# Designing a nanobody against a Bacillales CDI immunity protein

A glycine lies in a strand of the target, with no side chain to cover its backbone. Around it are hydrophobic side chains and a scattering of charges, mostly acidic. The target is a CDI immunity protein domain-containing protein from Bacillales, possibly a single domain of it, and the binder is a nanobody (VHH). All structures and binding changes here are computational predictions, not observations.

Target sequence: MSEEVFIIEEFSEKVELMRLYYKIIGDGKFMEAIENFKNKQGFGIDPVCCIFANEYQPGEEGYFGETGVNFSIQPPMAEVEENAIVDENVFFQYLTEAGEDYLTRRPQDRTRVEVSLKELKEILNLS

Starting nanobody: QVQLQESGGGLVQAGGSLRLSCAASGSLSSFDLVGWYRQAPGKEREQVAGIFSTGYTFYADSVKGRFTISRDNDTVYLQMNSLKPEDTAVYYCAASNGYRGYYGSSIQYWGQGTQVTVSS

Backbone model:
Amino acid sequence: MSEEVFIIEEFSEKVELMRLYYKIIGDGKFMEAIENFKNKQGFGIDPVCCIFANEYQPGEEGYFGETGVNFSIQPPMAEVEENAIVDENVFFQYLTEAGEDYLTRRPQDRTRVEVSLKELKEILNLS
Amino acid sequence: QVQLQESGGGLVQAGGSLRLSCAASGSLSSFDLVGWYRQAPGKEREQVAGIFSTGYTFYADSVKGRFTISRDNDTVYLQMNSLKPEDTAVYYCAASNGYRGYYGSSIQYWGQGTQVTVSS
Repeated sequence: MSEEVFIIEEFSEKVELMRLYYKIIGDGKFMEAIENFKNKQGFGIDPVCCIFANEYQPGEEGYFGETGVNFSIQPPMAEVEENAIVDENVFFQYLTEAGEDYLTRRPQDRTRVEVSLKELKEILNLS
Repeated sequence: QVQLQESGGGLVQAGGSLRLSCAASGSLSSFDLVGWYRQAPGKEREQVAGIFSTGYTFYADSVKGRFTISRDNDTVYLQMNSLKPEDTAVYYCAASNGYRGYYGSSIQYWGQGTQVTVSS
């Protein structure tokens, strides 16, 4: 782990990191990621991860609070560890965007994606 | 299990080039990330490049612009150009799968390493 950690403050930069995450995990892992998210479990590929707040205990390295989702990128892929912490509403908004992008390439999965996202929305208690 | 084998190391003069190859006993296409690491005498092992199964690549700043990672089905390559004496190290191939949840499911496999020596 890098000695230096950076918390992204600009919303547009958070969006860029979230979009990069979905690009890196790719279409082959997209549905698996959603299934992990439905269990409030993170998913990623070592230097680029999505992690829910409930996966940490207070005082643990990486803890970022009681709620939210952290999209992180580690060195050397980034110069220093970067973290994009968003609330679950923002997380779901950009997951939905990634889902629509996925469906442009895999339209046959529309029902499966829509059902999984609806279930996730309920699990996250989003209005 | 999966065994990784590096090749292509050797002695080269500064400014020269080498191409390293990493092959697996199984298929490298089953891994989410394949990367190259290096360790110089008395230093910590460091990652110099990686390639995701999606084709996305990244590089350490110290090699950016000089090294290029690439892959075909079962082989990952590291093209090393404009070599410097500071690039002298044992180079290792490593392959890993994704992280899932808080416990992580990342499994990493390492090659035995190949020596690269850059003389001035």

Numbering runs sequentially along each chain and follows no antibody scheme. At the start, the binder's CDR3 forms backbone hydrogen bonds from Y99 to that glycine, the target's G44, and from G101 to the target's G42. In CDR2, F52 and F58 cover a hydrophobic patch made of the target's I24, I45, P47, P76 and M77. The binder's D32 and R100 form salt bridges with the target's K29 and E32, respectively.

Each candidate carries substitutions in the nanobody and is compared with the template, the best design up to that point.

## Candidate 1

What does Y102R do in CDR3?

It is predicted to boost binding. The tyrosine rests against the target's E55 and makes a backbone hydrogen bond to it. Arginine keeps both contacts, reaches the target's I51 and Y56, and forms a salt bridge with E60. A long, positive side chain plausibly suits this acidic loop region. Elsewhere, the binder's Y99 settles against the target's D46, while S106 loses its hydrogen bond to that residue. This candidate becomes the template.

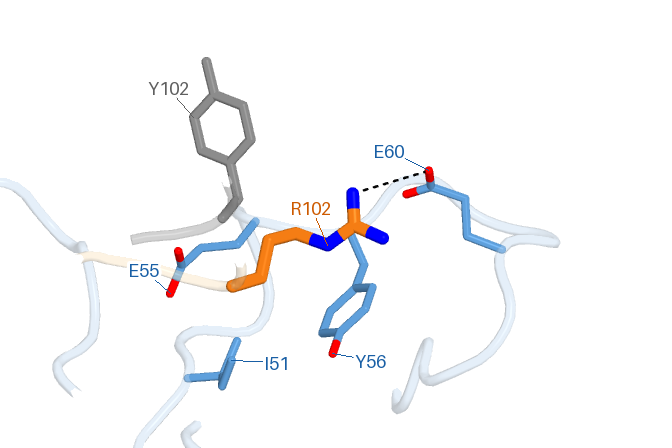
Y102R near the target's I51, E55, Y56 and E60, with the old side chain gray, the new one orange and target residues blue. Each close-up shows one of several predicted models, with close polar atoms joined by dashes; a bond that most other predictions lack is treated as absent in the text.

## Candidate 2

How do Y99F and Y103R, both in CDR3, fare together?

The pair is favored by the calculation. F99 retains the backbone bond to the target's G44 and the packing against G44, I45 and D46, and it adds C49. Dropping the hydroxyl may let the ring sit more comfortably there. Neither residue at position 103 makes a steady contact in this comparison, although a positive charge could suit the acidic target. The credit cannot be divided, and both substitutions join the template.

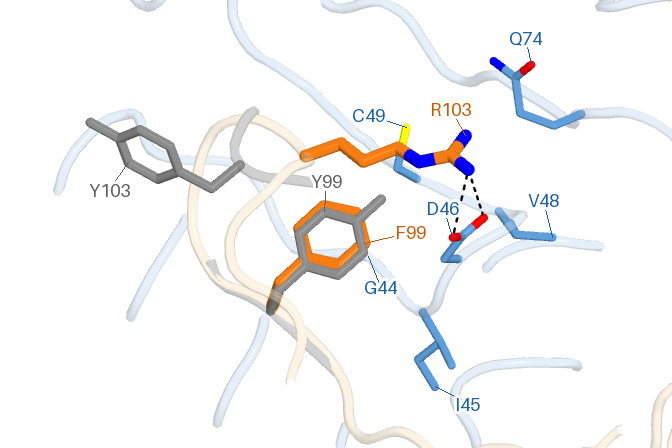
Y99F and Y103R, with the target's G44, I45, D46, C49 and Q74.

## Candidate 3

What follows from F31I in CDR1 with R102P and R103G in CDR3?

This candidate is predicted to bind worse. Positions 31 and 103 have no stable contact before or after. P102 still touches the target's I51, E55 and Y56, but the hydrogen bonds to E55 and the salt bridge with E60 are gone. Proline has neither a charge nor a backbone NH, which makes it a likely cause, though the other substitutions may contribute. The template stands.

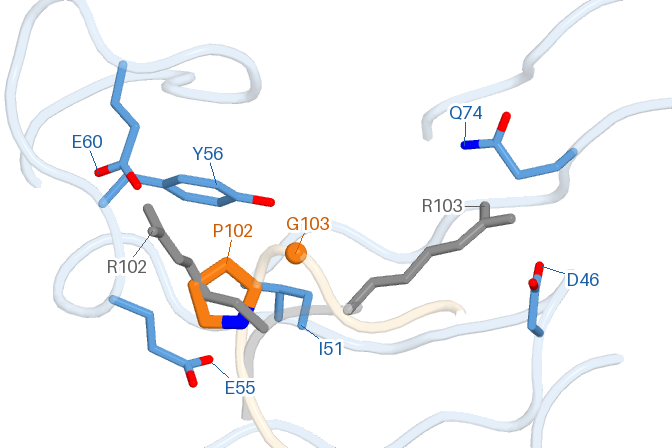
R102P and R103G, with the target's I51, E55, Y56, E60 and Q74.

## Candidate 4

How does the binder respond to T54V and Y56I in CDR2, plus G98A in CDR3?

The combination is superior by the score. V54 trades threonine's hydrogen bond to the backbone of the target's I24 for nonpolar contact with that residue. I56 leans on the target's K23, giving up the tyrosine's contacts with L20, I24 and M77. A98 rests on the target's F43, which glycine only grazes, and may also stiffen the loop. Since contacts are both lost and gained, they do not reveal which substitution helps. All three are carried forward.

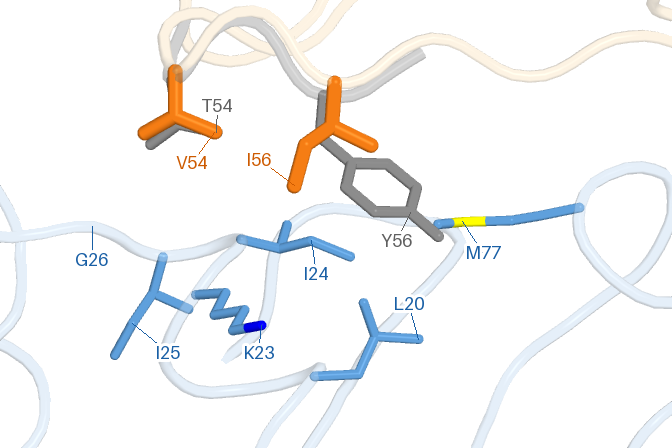
Y56I and T54V, with the target's L20, K23, I24 and M77.

## Candidate 5

What happens with F52V and I56G in CDR2?

They are predicted to diminish binding sharply. F52 spans the target's I24, I45, P47 and M77, whereas valine reaches only I24. G56 loses the target's K23. The pose shifts: the binder's Q47, V54 and F58 lose contacts, while L33 meets the target's I45, and Y37 and R45 meet P76. Removing so much bulk probably leaves CDR2 poorly seated. Neither substitution is kept.

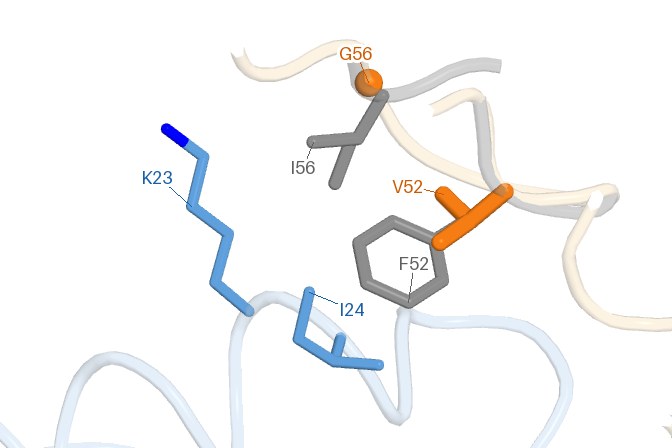
F52V and I56G near the target's K23 and I24, with the old binder laid onto the new pose.

## Candidate 6

What is the effect of V54T in CDR2 with F99S and R102P in CDR3?

The set is disfavored by the calculation. T54 only brushes the target around I24. S99 keeps the backbone bond to the target's G44 but lacks the ring's packing, and P102 again forfeits the bond to E55 and the bridge to E60. The binder's R100 also lets go of the target's E32 and N36. New contacts from L33 and I56 apparently do not compensate. With several plausible causes, none can be singled out, and the template is unchanged.

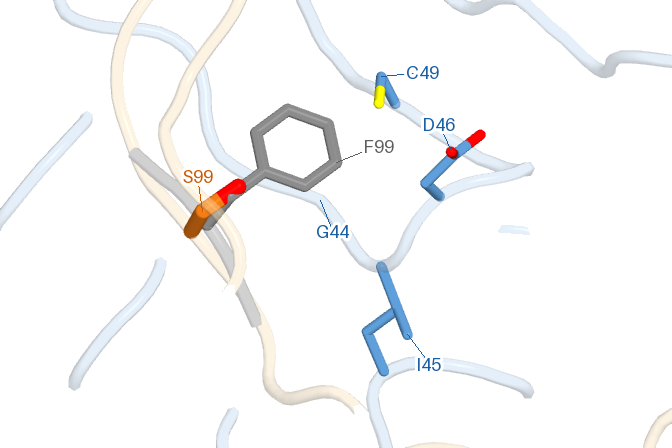
F99S beside the target's G44, I45, D46 and C49.

## Candidate 7

Where do D32E in CDR1, F52H in CDR2 and A98D in CDR3 lead?

They are predicted to be very harmful. The model cannot place this binder reliably, so its contacts are unknown. In the template, D32 pairs with the target's K29, F52 covers the hydrophobic patch and A98 touches the target's F43. A longer acid might misalign the salt bridge, and histidine and aspartate bring polarity to nonpolar surfaces, but these are only inferences. The candidate is dropped.

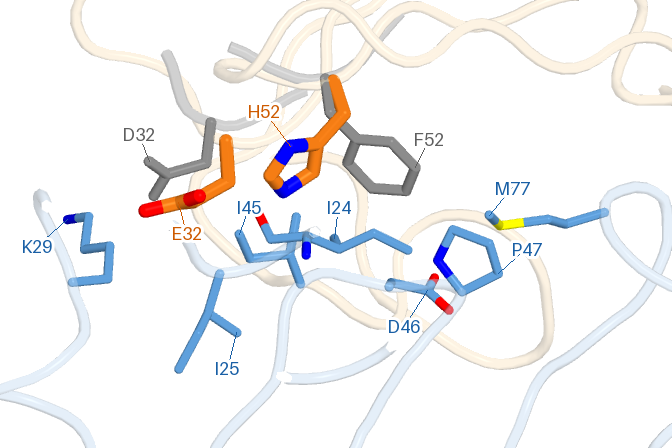
F52H and D32E laid onto the earlier design's pose, with the target's I24, K29, I45, P47 and M77.

## Candidate 8

Does Y59R in CDR2 make a difference?

It is predicted to be harmless, with no clear gain. Tyrosine and arginine alike only skim the target's P76, so the new charge has no evident partner. The template keeps Y59.

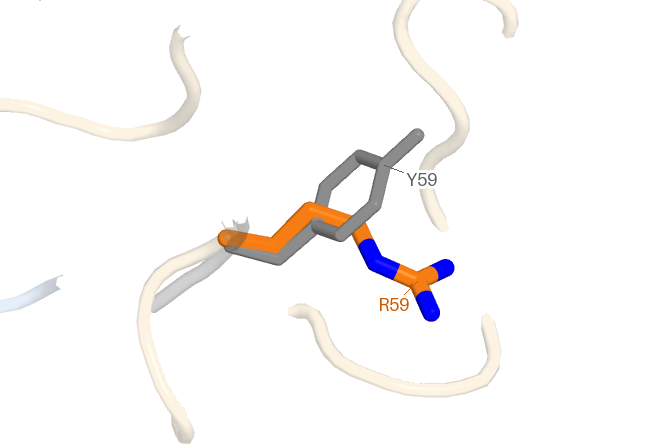
Y59R, with no target residue close enough to be drawn.

## Candidate 9

And what of Y59I at the same position?

Predicted binding stays about level. Isoleucine is just as marginal to the target's P76, although the binder's neighboring A60 now touches that proline. Aromatic, charged and branched side chains fare alike here, suggesting a position outside the working interface. The substitution is not adopted.

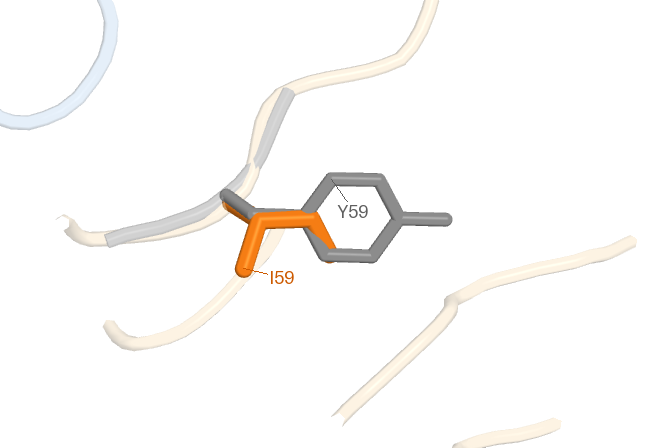
Y59I, with no target residue near enough to be shown.

## Candidate 10

What does S106A change in CDR3?

The score hardly moves. In the template, the serine makes only glancing contact with the target's D46, so its hydroxyl seems to have little to lose. Alanine has no steady partner, while the binder's R103 comes against D46. S106 stays.

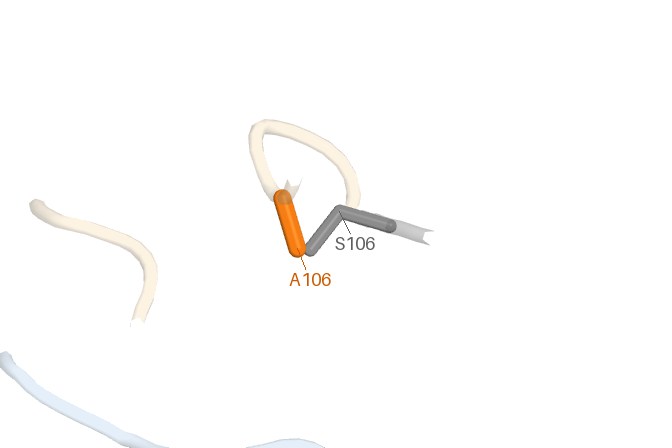
S106A, with no target residue within drawing range.

## Candidate 11

How does S106G compare?

The calculation is again indifferent. Glycine makes no lasting contact with the target, and removing the side chain altogether has no clear predicted cost. Position 106 appears to contribute little, and the template is retained.

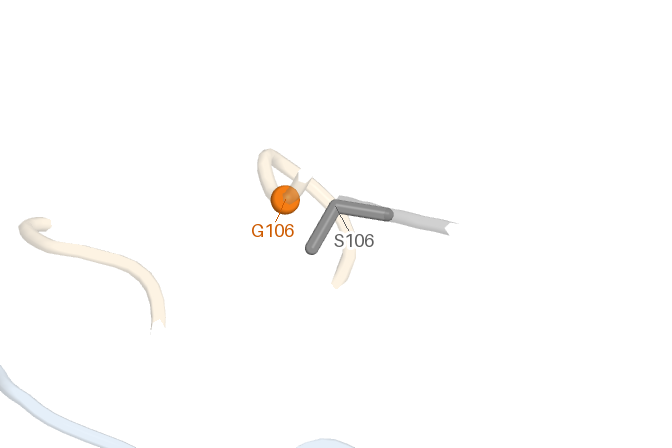
S106G, with no target residue close enough to appear.

## Candidate 12

What does F52M do on its own in CDR2?

It is predicted to bind far worse. Methionine still reaches the target's I24, I45 and P47 but misses M77. The binder's V54 slips off the target's I24 and F99 off D46, with I56 and L33, respectively, taking up those contacts. This single substitution suggests that hydrophobicity is not enough: the patch seems to need a broad, rigid ring, which a flexible chain cannot imitate. F52 remains.

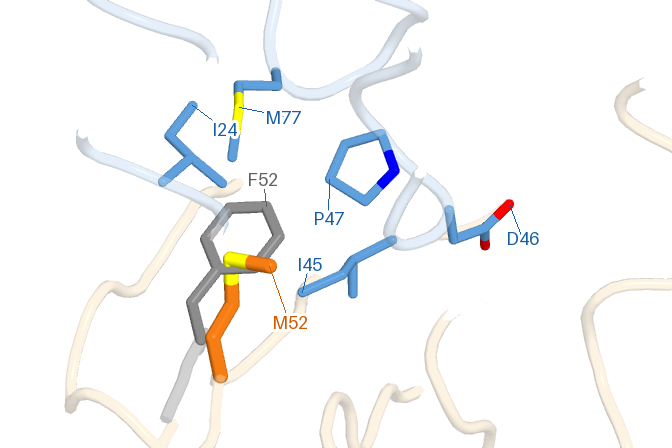
F52M among the target's I24, I45, D46, P47 and M77.

## Candidate 13

What results when F52M is paired with F99Y in CDR3?

The pair is markedly inferior by the score. M52 now touches only the target's I24 and I45. Y99 preserves the backbone bond to the target's G44 and most of the ring contacts, losing D46. Because F52M alone carries a large predicted penalty, this says little about tyrosine, except that it offers no rescue. Both are discarded.

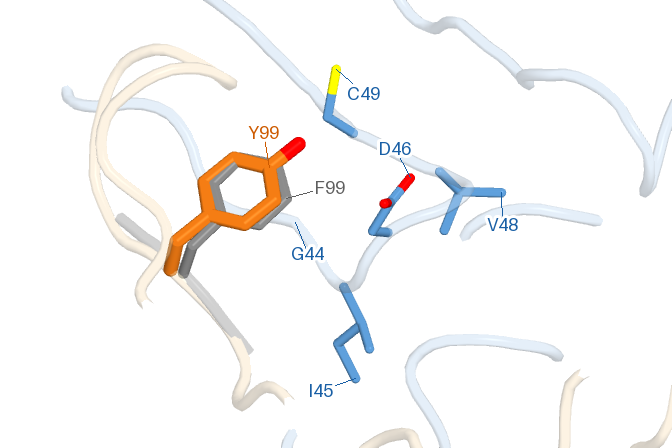
F99Y beside the target's G44, I45, D46 and C49.

## Candidate 14

How do F52M and V54H in CDR2 fare with F99W in CDR3?

The calculation strongly disfavors them. M52 again misses the target's P47 and M77, while H54 hydrogen-bonds to the backbone of I24. W99 keeps the bond to the target's G44 and contacts F43, C49 and I51, leaving I45 and D46. The loss of F52 could account for the result, so histidine and tryptophan cannot be judged separately. The template holds.

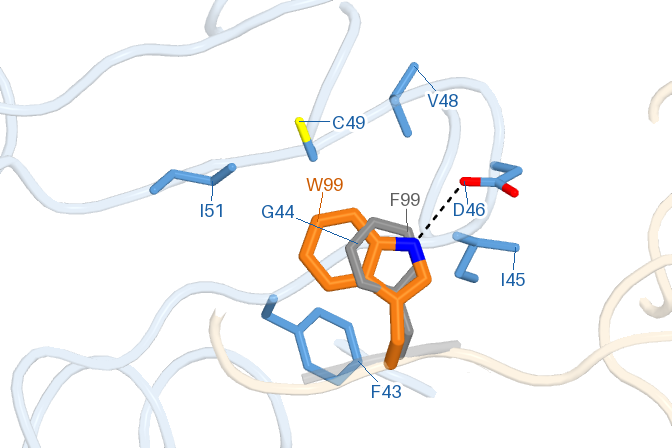
F99W with the target's F43, G44, I45, D46, C49 and I51.

## Candidate 15

What comes of F52L and I56R in CDR2 with F99Q in CDR3?

A large drop in binding is predicted. Of the target's hydrophobic patch, L52 reaches only I24. R56 also touches I24 but puts a positive charge near the target's K23. Q99 retains just the backbone bond to the target's G44, and the binder's R100 loses E32 and N36. Missing rings and charge repulsion may all contribute, despite a new hydrogen bond from the binder's Y37 to the target's D46. Nothing is carried forward.

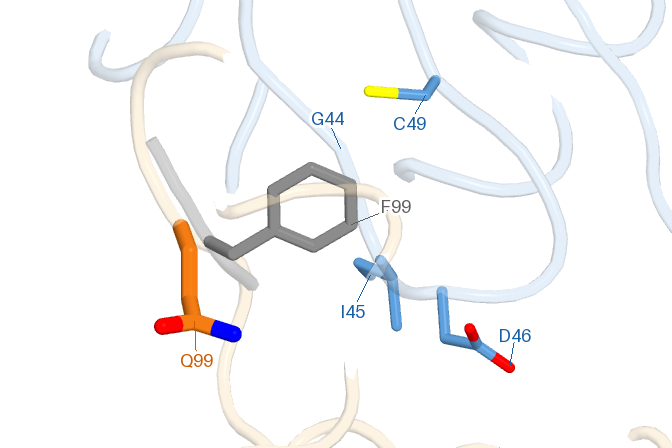
F99Q near the target's G44, I45, D46 and C49.

## Candidate 16

What does F99P do alone in CDR3?

Proline is predicted to be highly harmful. The backbone bond to the target's G44, kept by every other residue modelled here, disappears, as does the ring's packing. P99 touches only the target's F43. The binder's A98 loses F43, and R100 leaves the target's E32 and N36 for G44. Proline's missing NH and constrained backbone probably disrupt the pairing with the target strand. F99 is retained.

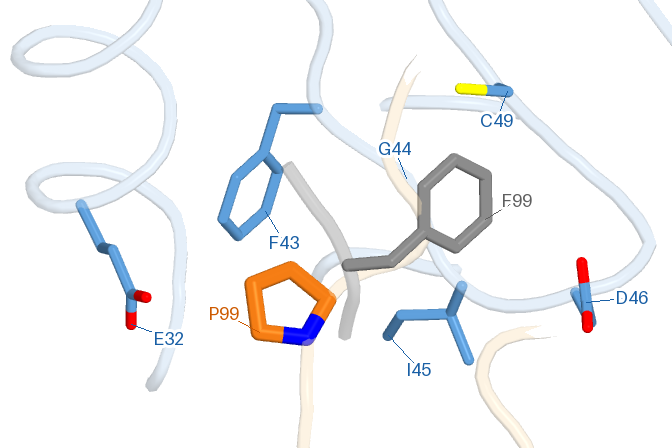
F99P with the target's E32, F43, G44, I45, D46 and C49.

## Candidate 17

What is the outcome of F58A in CDR2 with R100L and R103K in CDR3?

This candidate is predicted to bind much worse. A58 keeps the target's P76 and M77 but loses P47. L100 lies against the target's N36 and F43 and cannot form the salt bridge with E32. R103, which in this comparison rests on the target's C49 and Q74, gives way to a lysine with no steady contact. Each loss could matter, and none is isolated. The template is unchanged.

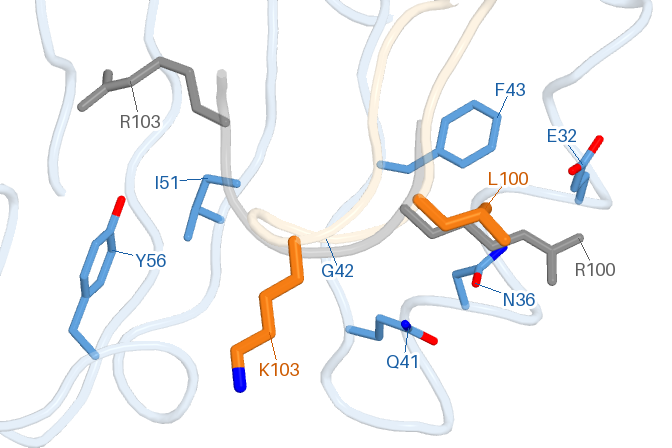
R100L and R103K, with the target's E32, N36, G42, F43 and I51.

## What the target wants

The best design is candidate 4, which carries T54V, Y56I, G98A, Y99F, Y102R and Y103R. It is predicted to bind far better than the starting nanobody, and its interface is modelled with confidence.

Final nanobody: QVQLQESGGGLVQAGGSLRLSCAASGSLSSFDLVGWYRQAPGKEREQVAGIFSVGITFYADSVKGRFTISRDNDTVYLQMNSLKPEDTAVYYCAASNAFRGRRGSSIQYWGQGTQVTVSS

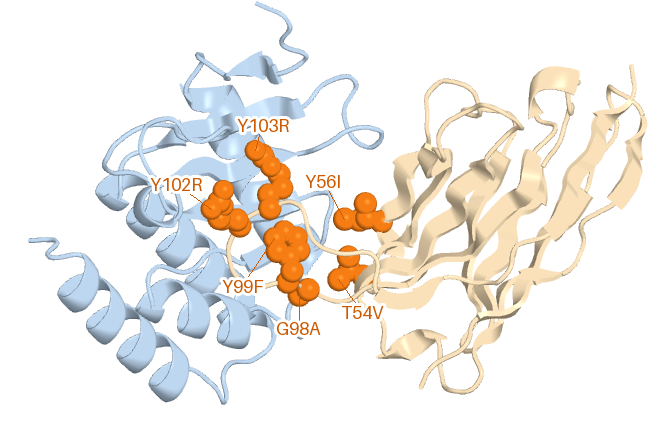
The final complex, with the target pale blue, the binder pale orange and side chains that differ from the start as orange spheres.

The predictions favor two aromatic anchors. The binder's F52 covers the target's I24, I45, P47 and M77, with F58 alongside, and every candidate that replaces it fares far worse. F99 lies over the target's G44 to C49 stretch, and its backbone, with that of G101, pairs with the target at G44 and G42.

Around these anchors, the predictions favor complementary charges: R102 toward the target's E60, R100 toward E32 and D32 toward K29. Only R102 is supported by a single substitution. The nonpolar V54, I56 and A98 are favored as a group, and R103 together with F99. Positions 59 and 106 tolerate the substitutions tried but offer no predicted gain.

The clearest things to avoid, according to the model, are losing the phenylalanine at 52 and placing proline at 99. On less direct evidence, the predictions also argue against proline at 102, a positive charge beside the target's K23, and stripping away F58 or R100.